The target was a receptor of the tripartite tricarboxylate transporter family from Burkholderiales, and the sequence used may represent one domain of it.

Target sequence: MLYQKVRYDVFRDFAPVGLMARFPLIVAAHPGSGIRTIQQFVAAARKPDAKLNYASAGVGTPHHLAMELMVHSTGIKVPHVPYRGDAPALQDVAGGQVPVAVLAPVASLPFIQAGKLLPLAVTSDRRLPQLPDVPTFKELGYATSAVYAWQGLVVPKATPAAVVAYLSNQVQQALRAPAVQQKLSDLAMEPIPSGPADMEAHIRSEKALWEPLIKARGIRAD

Starting minibinder, 87 residues: MRVKAELEDGDVLEVEVDEDNVLSFKLNGEEINAVGFVVKVEDGSLYLVMLTDKDGNPRFKVFASDEGEFTPETAQELLKQLKRLRS

Co-folded model of the target and the binder:
Amino acid sequence: MLYQKVRYDVFRDFAPVGLMARFPLIVAAHPGSGIRTIQQFVAAARKPDAKLNYASAGVGTPHHLAMELMVHSTGIKVPHVPYRGDAPALQDVAGGQVPVAVLAPVASLPFIQAGKLLPLAVTSDRRLPQLPDVPTFKELGYATSAVYAWQGLVVPKATPAAVVAYLSNQVQQALRAPAVQQKLSDLAMEPIPSGPADMEAHIRSEKALWEPLIKARGIRAD
Amino acid sequence: MRVKAELEDGDVLEVEVDEDNVLSFKLNGEEINAVGFVVKVEDGSLYLVMLTDKDGNPRFKVFASDEGEFTPETAQELLKQLKRLRS
Repeated sequence: MLYQKVRYDVFRDFAPVGLMARFPLIVAAHPGSGIRTIQQFVAAARKPDAKLNYASAGVGTPHHLAMELMVHSTGIKVPHVPYRGDAPALQDVAGGQVPVAVLAPVASLPFIQAGKLLPLAVTSDRRLPQLPDVPTFKELGYATSAVYAWQGLVVPKATPAAVVAYLSNQVQQALRAPAVQQKLSDLAMEPIPSGPADMEAHIRSEKALWEPLIKARGIRAD
Repeated sequence: MRVKAELEDGDVLEVEVDEDNVLSFKLNGEEINAVGFVVKVEDGSLYLVMLTDKDGNPRFKVFASDEGEFTPETAQELLKQLKRLRS
């Protein structure tokens, strides 16, 4: 199963044009939860009578998969509470209905900056510039791979190769334009100008990463 | 070029295209979390738009037009389709 914008049989019916943009996820806690670091979350989850759970934007989202990767890698047991998008999950963690949520930066950063949420960890390869004191899962050994939500462009499989190449070049040029980069930055997204081969390799790598985890964790895609 | 559309609920949605074929959007005079760009093709144009929907989820949409240039009519069509996605 592919977790972002790409259907299960993408290589059968579509040709890749290229990736567009990506963003990491932020694990954040309600300030009154008693959890101020990701290490405290892990320690609390190991207690025999732990009553922790975590919220996400929904089953099979990169939010869900990123946290399940950490849960699987650390061996802790924390029930998942799926929501329908970042906004309702954010509302509940900020209000204290759940102790922790995994959220996109565009949704969570304003609340973190206002002190209404405490950031615990990020799922990226490197720390976010906006959150220099917040560790990644990878640097703490809590995950074997970084996780990004990403978006890409595909066209019908029968599309002539020259058309695909032209479109790919135009999209890549647009993603490098300063105005586009600034607006993506305002959305807390990173442009990833890339070609068809790079997109195909990325999708195969994502599938290879997630299929064993989905199976091991019993994650059901809708 | 800048084009405004008044939606059925009274909201005003605007789109502007710059010299680099980059699209920007405003709702009631304020910038919204949306950006797009135009790709010219042989038989028209493609408009690629990245936006945040009402639930805070990032969305990516492609719109096609038979027009080779960004016109007020094309802008009105784009805004109507974006209205549908945001409702």

The target site included a largely nonpolar helical surface running from Tyr166 to Leu187, strand residues Met20 to Phe23 and Gln151 to Leu153, and a loop and helix spanning Arg84 to Pro88. All structures and binding outcomes here were computed, not measured. Each round changed the best binder so far, called the template, and was compared with it.

## Round 1: V39L and P58I

Binder Val39 and Pro58 lay in strands 4 and 6, with no assignable contacts because the starting design could not be placed reliably on the target. Predicted binding was essentially unchanged. The variant, with larger aliphatic side chains, was equally hard to place, and the template stayed.

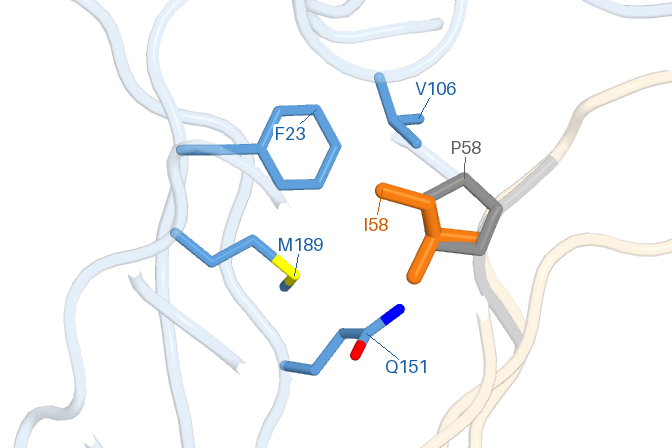
P58I near target Phe23, Val106, Gln151 and Met189, with the old side chain in gray, the new one in orange and target residues in blue. Dashes in these pictures mark polar contacts in a single prediction; the text counts only contacts that most of the models share.

## Round 2: N33V and D55Q

These changes made binder loop residue Asn33 nonpolar and removed the charge of loop residue Asp55, neither of which had known partners. Predicted affinity fell. With no dependable binding mode for either design, contacts could not explain why.

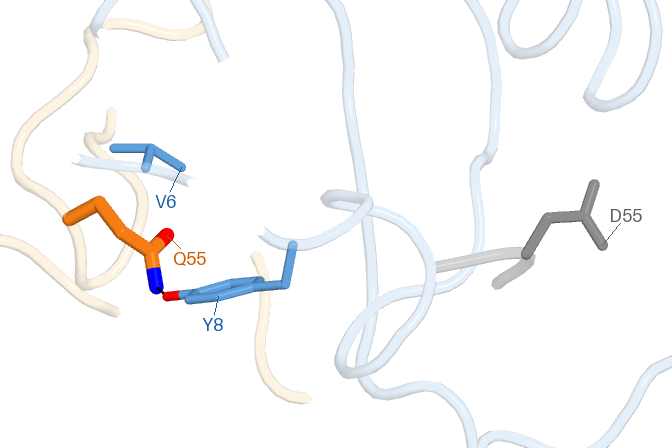
D55Q with target Val6 and Tyr8, the old binder overlaid on the new pose.

## Round 3: F37M and M50R

The binder's strand 4 lost the aromatic ring of Phe37, and strand 5 gained a charge in place of Met50; their contacts were likewise undefined. The pair was predicted to weaken binding. Placement remained uncertain, though reduced hydrophobic surface was a possible cause.

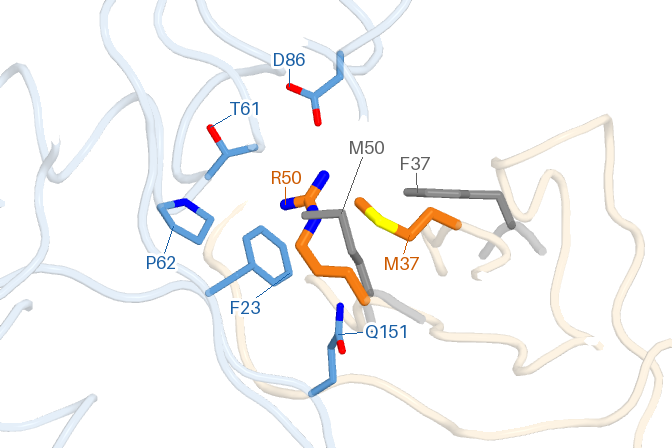
F37M and M50R with target Phe23, Thr61, Pro62, Asp86 and Gln151, the old binder overlaid on the new pose.

## Round 4: A34S and F60I

Binder Ala34, in a loop, gained a hydroxyl, and Phe60, in strand 6, became smaller and branched. Neither had established contacts. Predicted binding was improved, and the variant became the template.

The binder now had a well-defined position, with Ser34 grazing target Lys183 and Leu187, and Ile60 resting against target Gln151. Isoleucine favors strands and may have fitted this surface better than the ring did, but the two contributions were not separated.

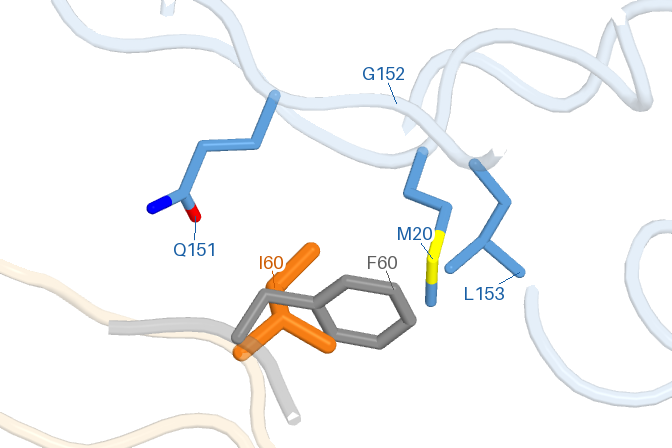
F60I near target Met20, Gln151, Gly152 and Leu153.

## Round 5: L23I and R59Q

Binder Leu23, in strand 3, made slight contact with target Lys183, as did Arg59, in strand 6, with target Gln151. Predicted affinity rose, and both changes were carried forward.

Ile23 kept the same light contact, while Gln59 formed a hydrogen bond to target Gln4. That bond offered a plausible explanation, although isoleucine may also have steadied its strand.

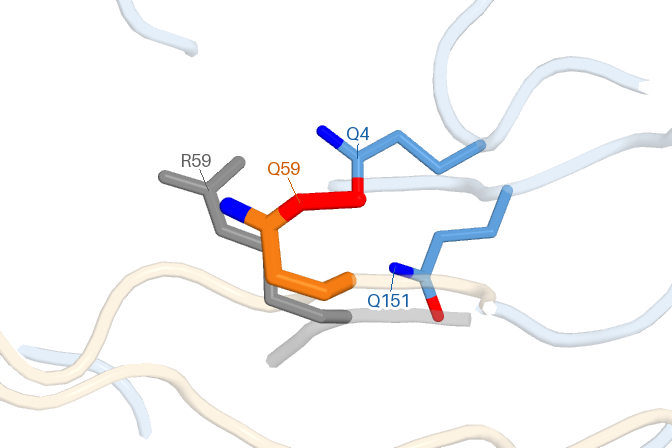
R59Q near target Gln4 and Gln151.

## Round 6: S34N and Q59N

In the template, Ser34 brushed target Lys183 and Leu187, and Gln59 was hydrogen-bonded to target Gln4. Placing asparagine at both positions was predicted to weaken binding greatly, and the binder no longer docked reliably. The shorter amide at 59 may have failed to reach its partner, or the larger residue at 34 may have crowded the target helix.

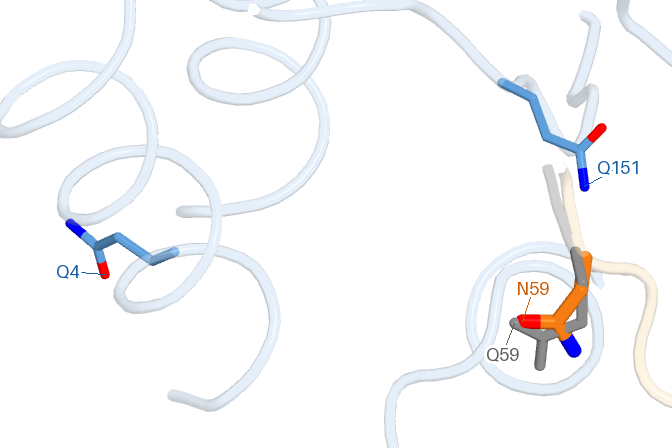
Q59N near target Gln4 and Gln151.

## Round 7: V22E and N33D

Binder Val22, in strand 3, lay against target Lys183, and loop residue Asn33 against target Val106 and Leu187. Predicted affinity fell sharply, and the model lost its defined binding mode. Although glutamate can pair with lysine, both changes put charge where neutral side chains had packed, and shielding carboxylates from water was probably costly.

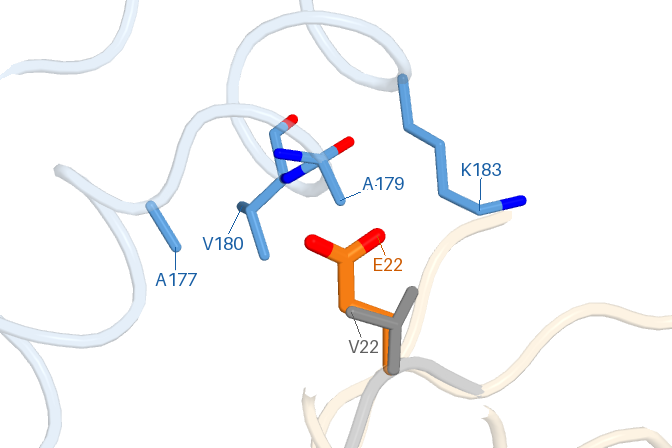
V22E with target Ala177, Ala179, Val180 and Lys183, the variant overlaid on the template's pose.

## Round 8: N57D and V62W

Both positions were in the binder's strand 6, where Asn57 hydrogen-bonded to the backbone of target Arg84 and Val62 contacted target Leu2. Predicted binding was greatly reduced, with no trustworthy placement. Aspartate cannot donate a side-chain hydrogen bond as asparagine can, and tryptophan may have been too bulky; either could have been responsible.

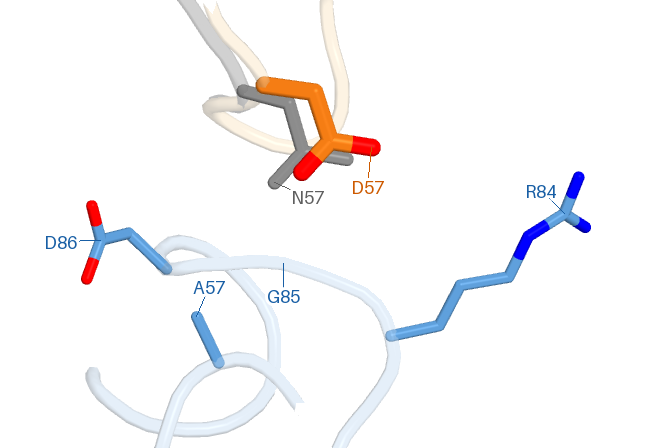
N57D near target Ala57, Arg84, Gly85 and Asp86.

## Round 9: G56S and P58Q

Binder Gly56, in strand 6, lightly touched target Asp86 and Ala87, while Pro58 sat against target Phe23. A large drop in predicted affinity followed, and the variant's position became uncertain. Glycine and proline have unusual backbone preferences, so replacing them may have reshaped this segment. Glutamine also offered a more polar partner to the target's aromatic ring.

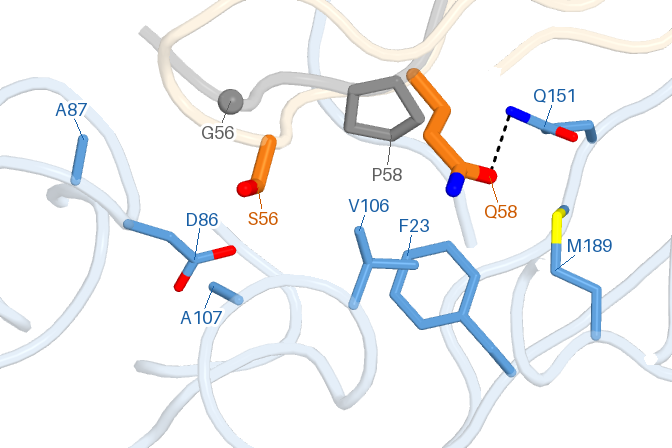
P58Q and G56S near target Phe23, Asp86, Ala87, Val106 and Gln151.

## Round 10: V22E and S34V

Glutamate again replaced binder Val22, which packed against target Lys183, while valine replaced Ser34, at the edge of target Lys183 and Leu187. The combination was predicted to weaken binding substantially and gave no dependable complex. Two large losses sharing V22E suggested that position 22 preferred a nonpolar residue, although that change was never tested alone.

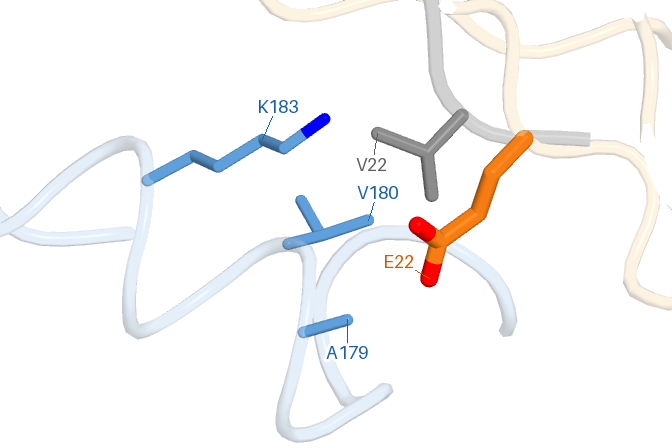
V22E near target Ala179, Val180 and Lys183.

## Round 11: F37V and D55Q

Binder Phe37 nestled among target Met20, Val171, Ala174 and Val180. Binder Asp55 packed and formed a salt bridge with target Arg84, and its backbone hydrogen-bonded to that of target Asp86 and Ala87. Predicted affinity fell steeply, and no reliable contacts could be assigned.

Valine probably left the hydrophobic patch underfilled, and neutral glutamine could not keep the salt bridge. Changes at these positions had also accompanied the predicted losses in rounds 2 and 3.

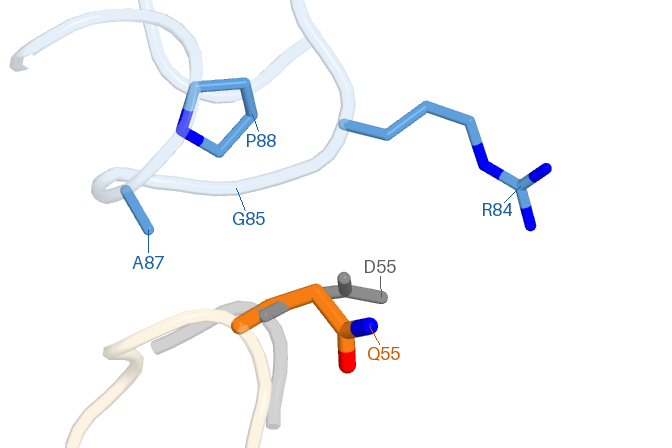
D55Q near target Arg84, Gly85, Ala87 and Pro88.

## Round 12: S34A and V62A

Alanine replaced binder Ser34, which skimmed target Lys183 and Leu187, and Val62, which leaned on target Leu2. Predicted binding was reduced, and the binder's placement was again in doubt. Less nonpolar contact at 62 may have contributed, as may the missing hydroxyl at 34.

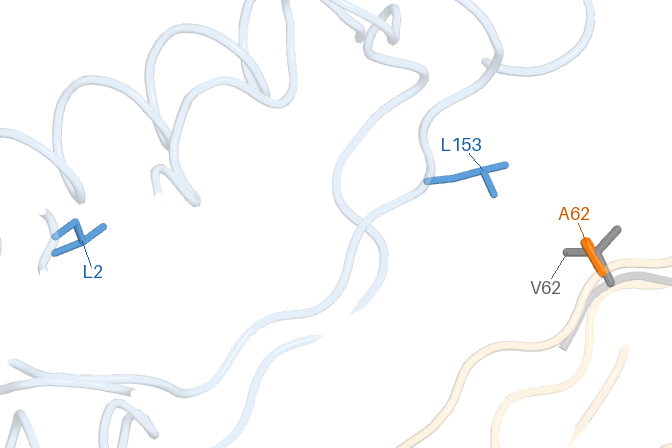
V62A near target Leu2 and Leu153.

## Round 13: K61H and V62R

In the binder's strand 6, Lys61 only just reached target Gln4, and Val62 met target Leu2. These changes were predicted to weaken binding markedly, leaving no settled binding mode. Arginine likely suited the leucine contact poorly. Large, small and charged replacements for Val62 had now all accompanied losses, though always with a second change.

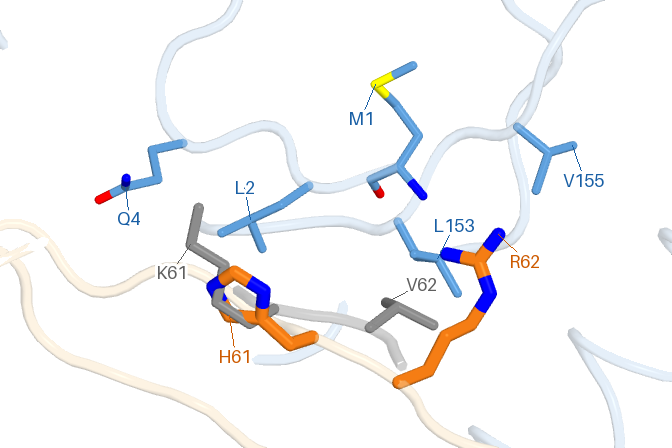
V62R and K61H near target Met1, Leu2, Gln4, Leu153 and Val155.

## Round 14: S34A and I60F

This pair reversed round 4. Template Ser34 lay lightly against target Lys183 and Leu187, and Ile60 packed against target Gln4 and Gln151. Predicted affinity fell.

Ala34 kept only a faint contact with target Leu187, and Phe60 lay on target Met20 and Leu153. Binder Pro58 gained a backbone hydrogen bond to target Gln151, but binder Asp55 lost its packing against target Arg84, and binder Asn57 its hydrogen bond to that residue. The ring may have shifted the strand, gaining nonpolar contact at the expense of the Arg84 interactions.

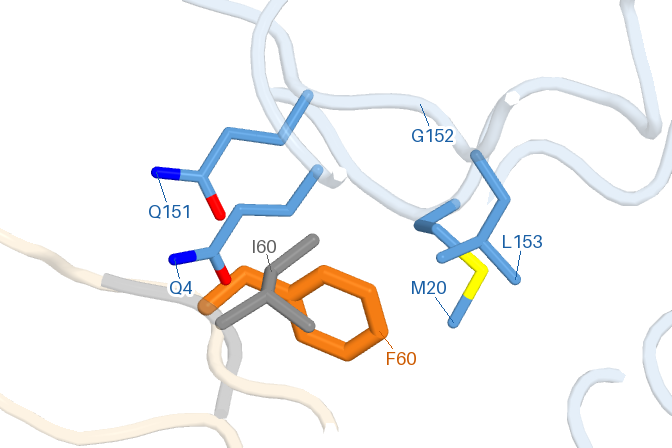
I60F near target Gln4, Met20, Gln151, Gly152 and Leu153.

## Round 15: K40Q and K61L

Binder Lys40, in strand 4, made a backbone hydrogen bond with target Tyr166, and Lys61 had marginal contact with target Gln4. Replacing both lysines was predicted to strengthen binding greatly, and the variant became the template.

Gln40 only grazed target Tyr166 and Gln170, and Leu61 had no consistent partner, so their own contacts did not explain the gain. New packing appeared elsewhere: binder Asp20 against target Ala179, binder Val39 against target Val171, and binder Leu48 against target Leu153. Removing the positive charges may have let the sheet settle more closely on this nonpolar surface.

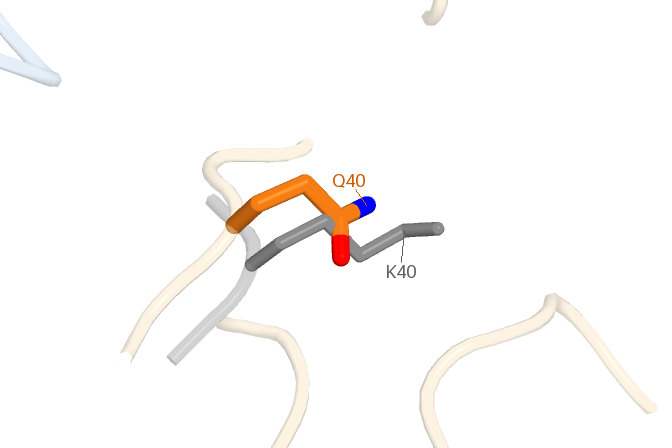
K40Q, with no target residue near enough to be drawn.

## Round 16: V41N and Q59R

Binder loop residue Val41 brushed target Tyr166 and Leu167, and Gln59 now made a backbone hydrogen bond with target Gln151. Predicted binding was strongly reduced, and the variant could not be positioned with confidence. Asparagine may have suited its nonpolar neighbors poorly. Arginine could in principle keep a backbone bond, but its size or charge may have interfered, consistent with the gain when it was removed in round 5.

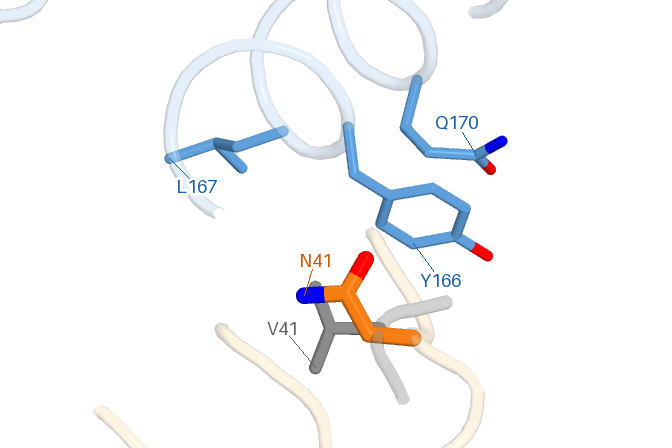
V41N with target Tyr166, Leu167 and Gln170, the variant overlaid on the template's pose.

## Round 17: E31A and P58G

Binder loop residue Glu31 formed a salt bridge with target Lys183, and Pro58 rested on target Gln151. Predicted affinity dropped by a wide margin.

Ala31 had no lasting target contact, and Gly58 only skimmed target Lys5 and Gln151. Binder Val35 and Val41 gained packing against target Leu187 and Tyr166, respectively, but the Asp55 packing and Asn57 hydrogen bond to target Arg84 disappeared, as in round 14. The missing salt bridge and a more flexible backbone at 58 probably outweighed the new contacts.

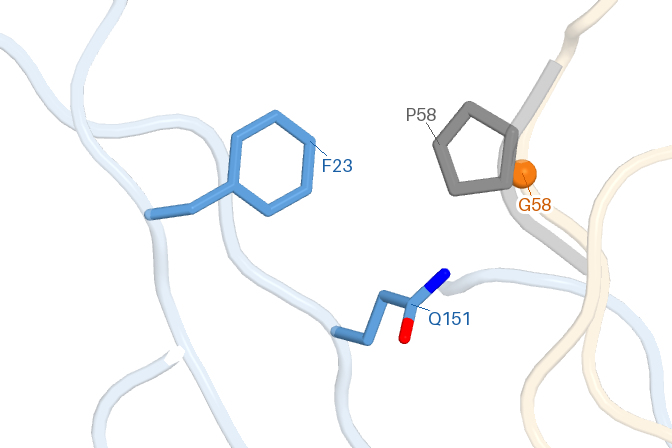
P58G near target Phe23 and Gln151.

## The best design and what the target favored

The round 15 template was the best overall, carrying L23I, A34S, K40Q, R59Q, F60I and K61L. Its modelled interface was well defined and its predicted binding far stronger than at the start.

Final sequence: MRVKAELEDGDVLEVEVDEDNVISFKLNGEEINSVGFVVQVEDGSLYLVMLTDKDGNPQILVFASDEGEFTPETAQELLKQLKRLRS

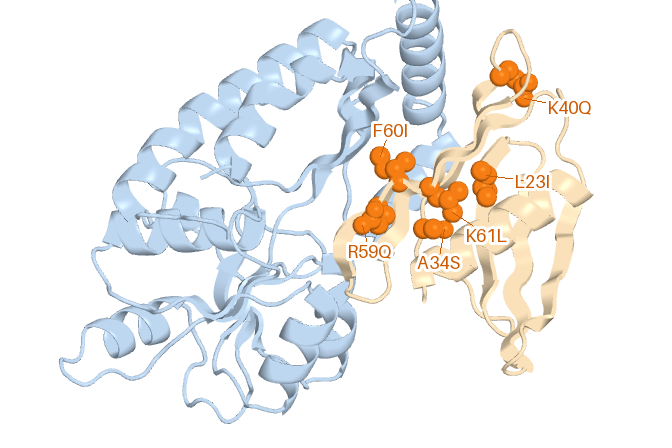
The whole final complex, with the target in pale blue, the binder in pale orange and side chains differing from the start as orange spheres.

Because changes came in pairs, preferences at single positions remained inferences. The predictions favored a hydrophobic binder face, with aromatic Phe37 against target Met20, Ala174, Leu175 and Val180. Around it, binder Val22, Val35 and Val39 covered the target helices, while binder Leu48 and Met50 covered the target strands at Leu153 and at Met20, Ala21 and Gln151.

At the polar contacts, the predictions favored an acid at binder position 31 for target Lys183, and binder Asp55 and Asn57 for target Arg84 and the adjoining backbone. Binder Pro58, Gln59 and Ile60 held target Gln151 through packing and a backbone hydrogen bond. Neutral residues were preferred to the lysine pair at binder positions 40 and 61, along with serine at 34 and valine at 62. Binder Lys54 remained near the like charge of target Arg84, and no replacement was tested.

The predictions argued against adding charge at binder positions 22, 33, 50, 59 or 62, shrinking Phe37, and disturbing the segment from Asp55 to Pro58. Extra nonpolar contact did not compensate in either variant that lost its hold on target Arg84.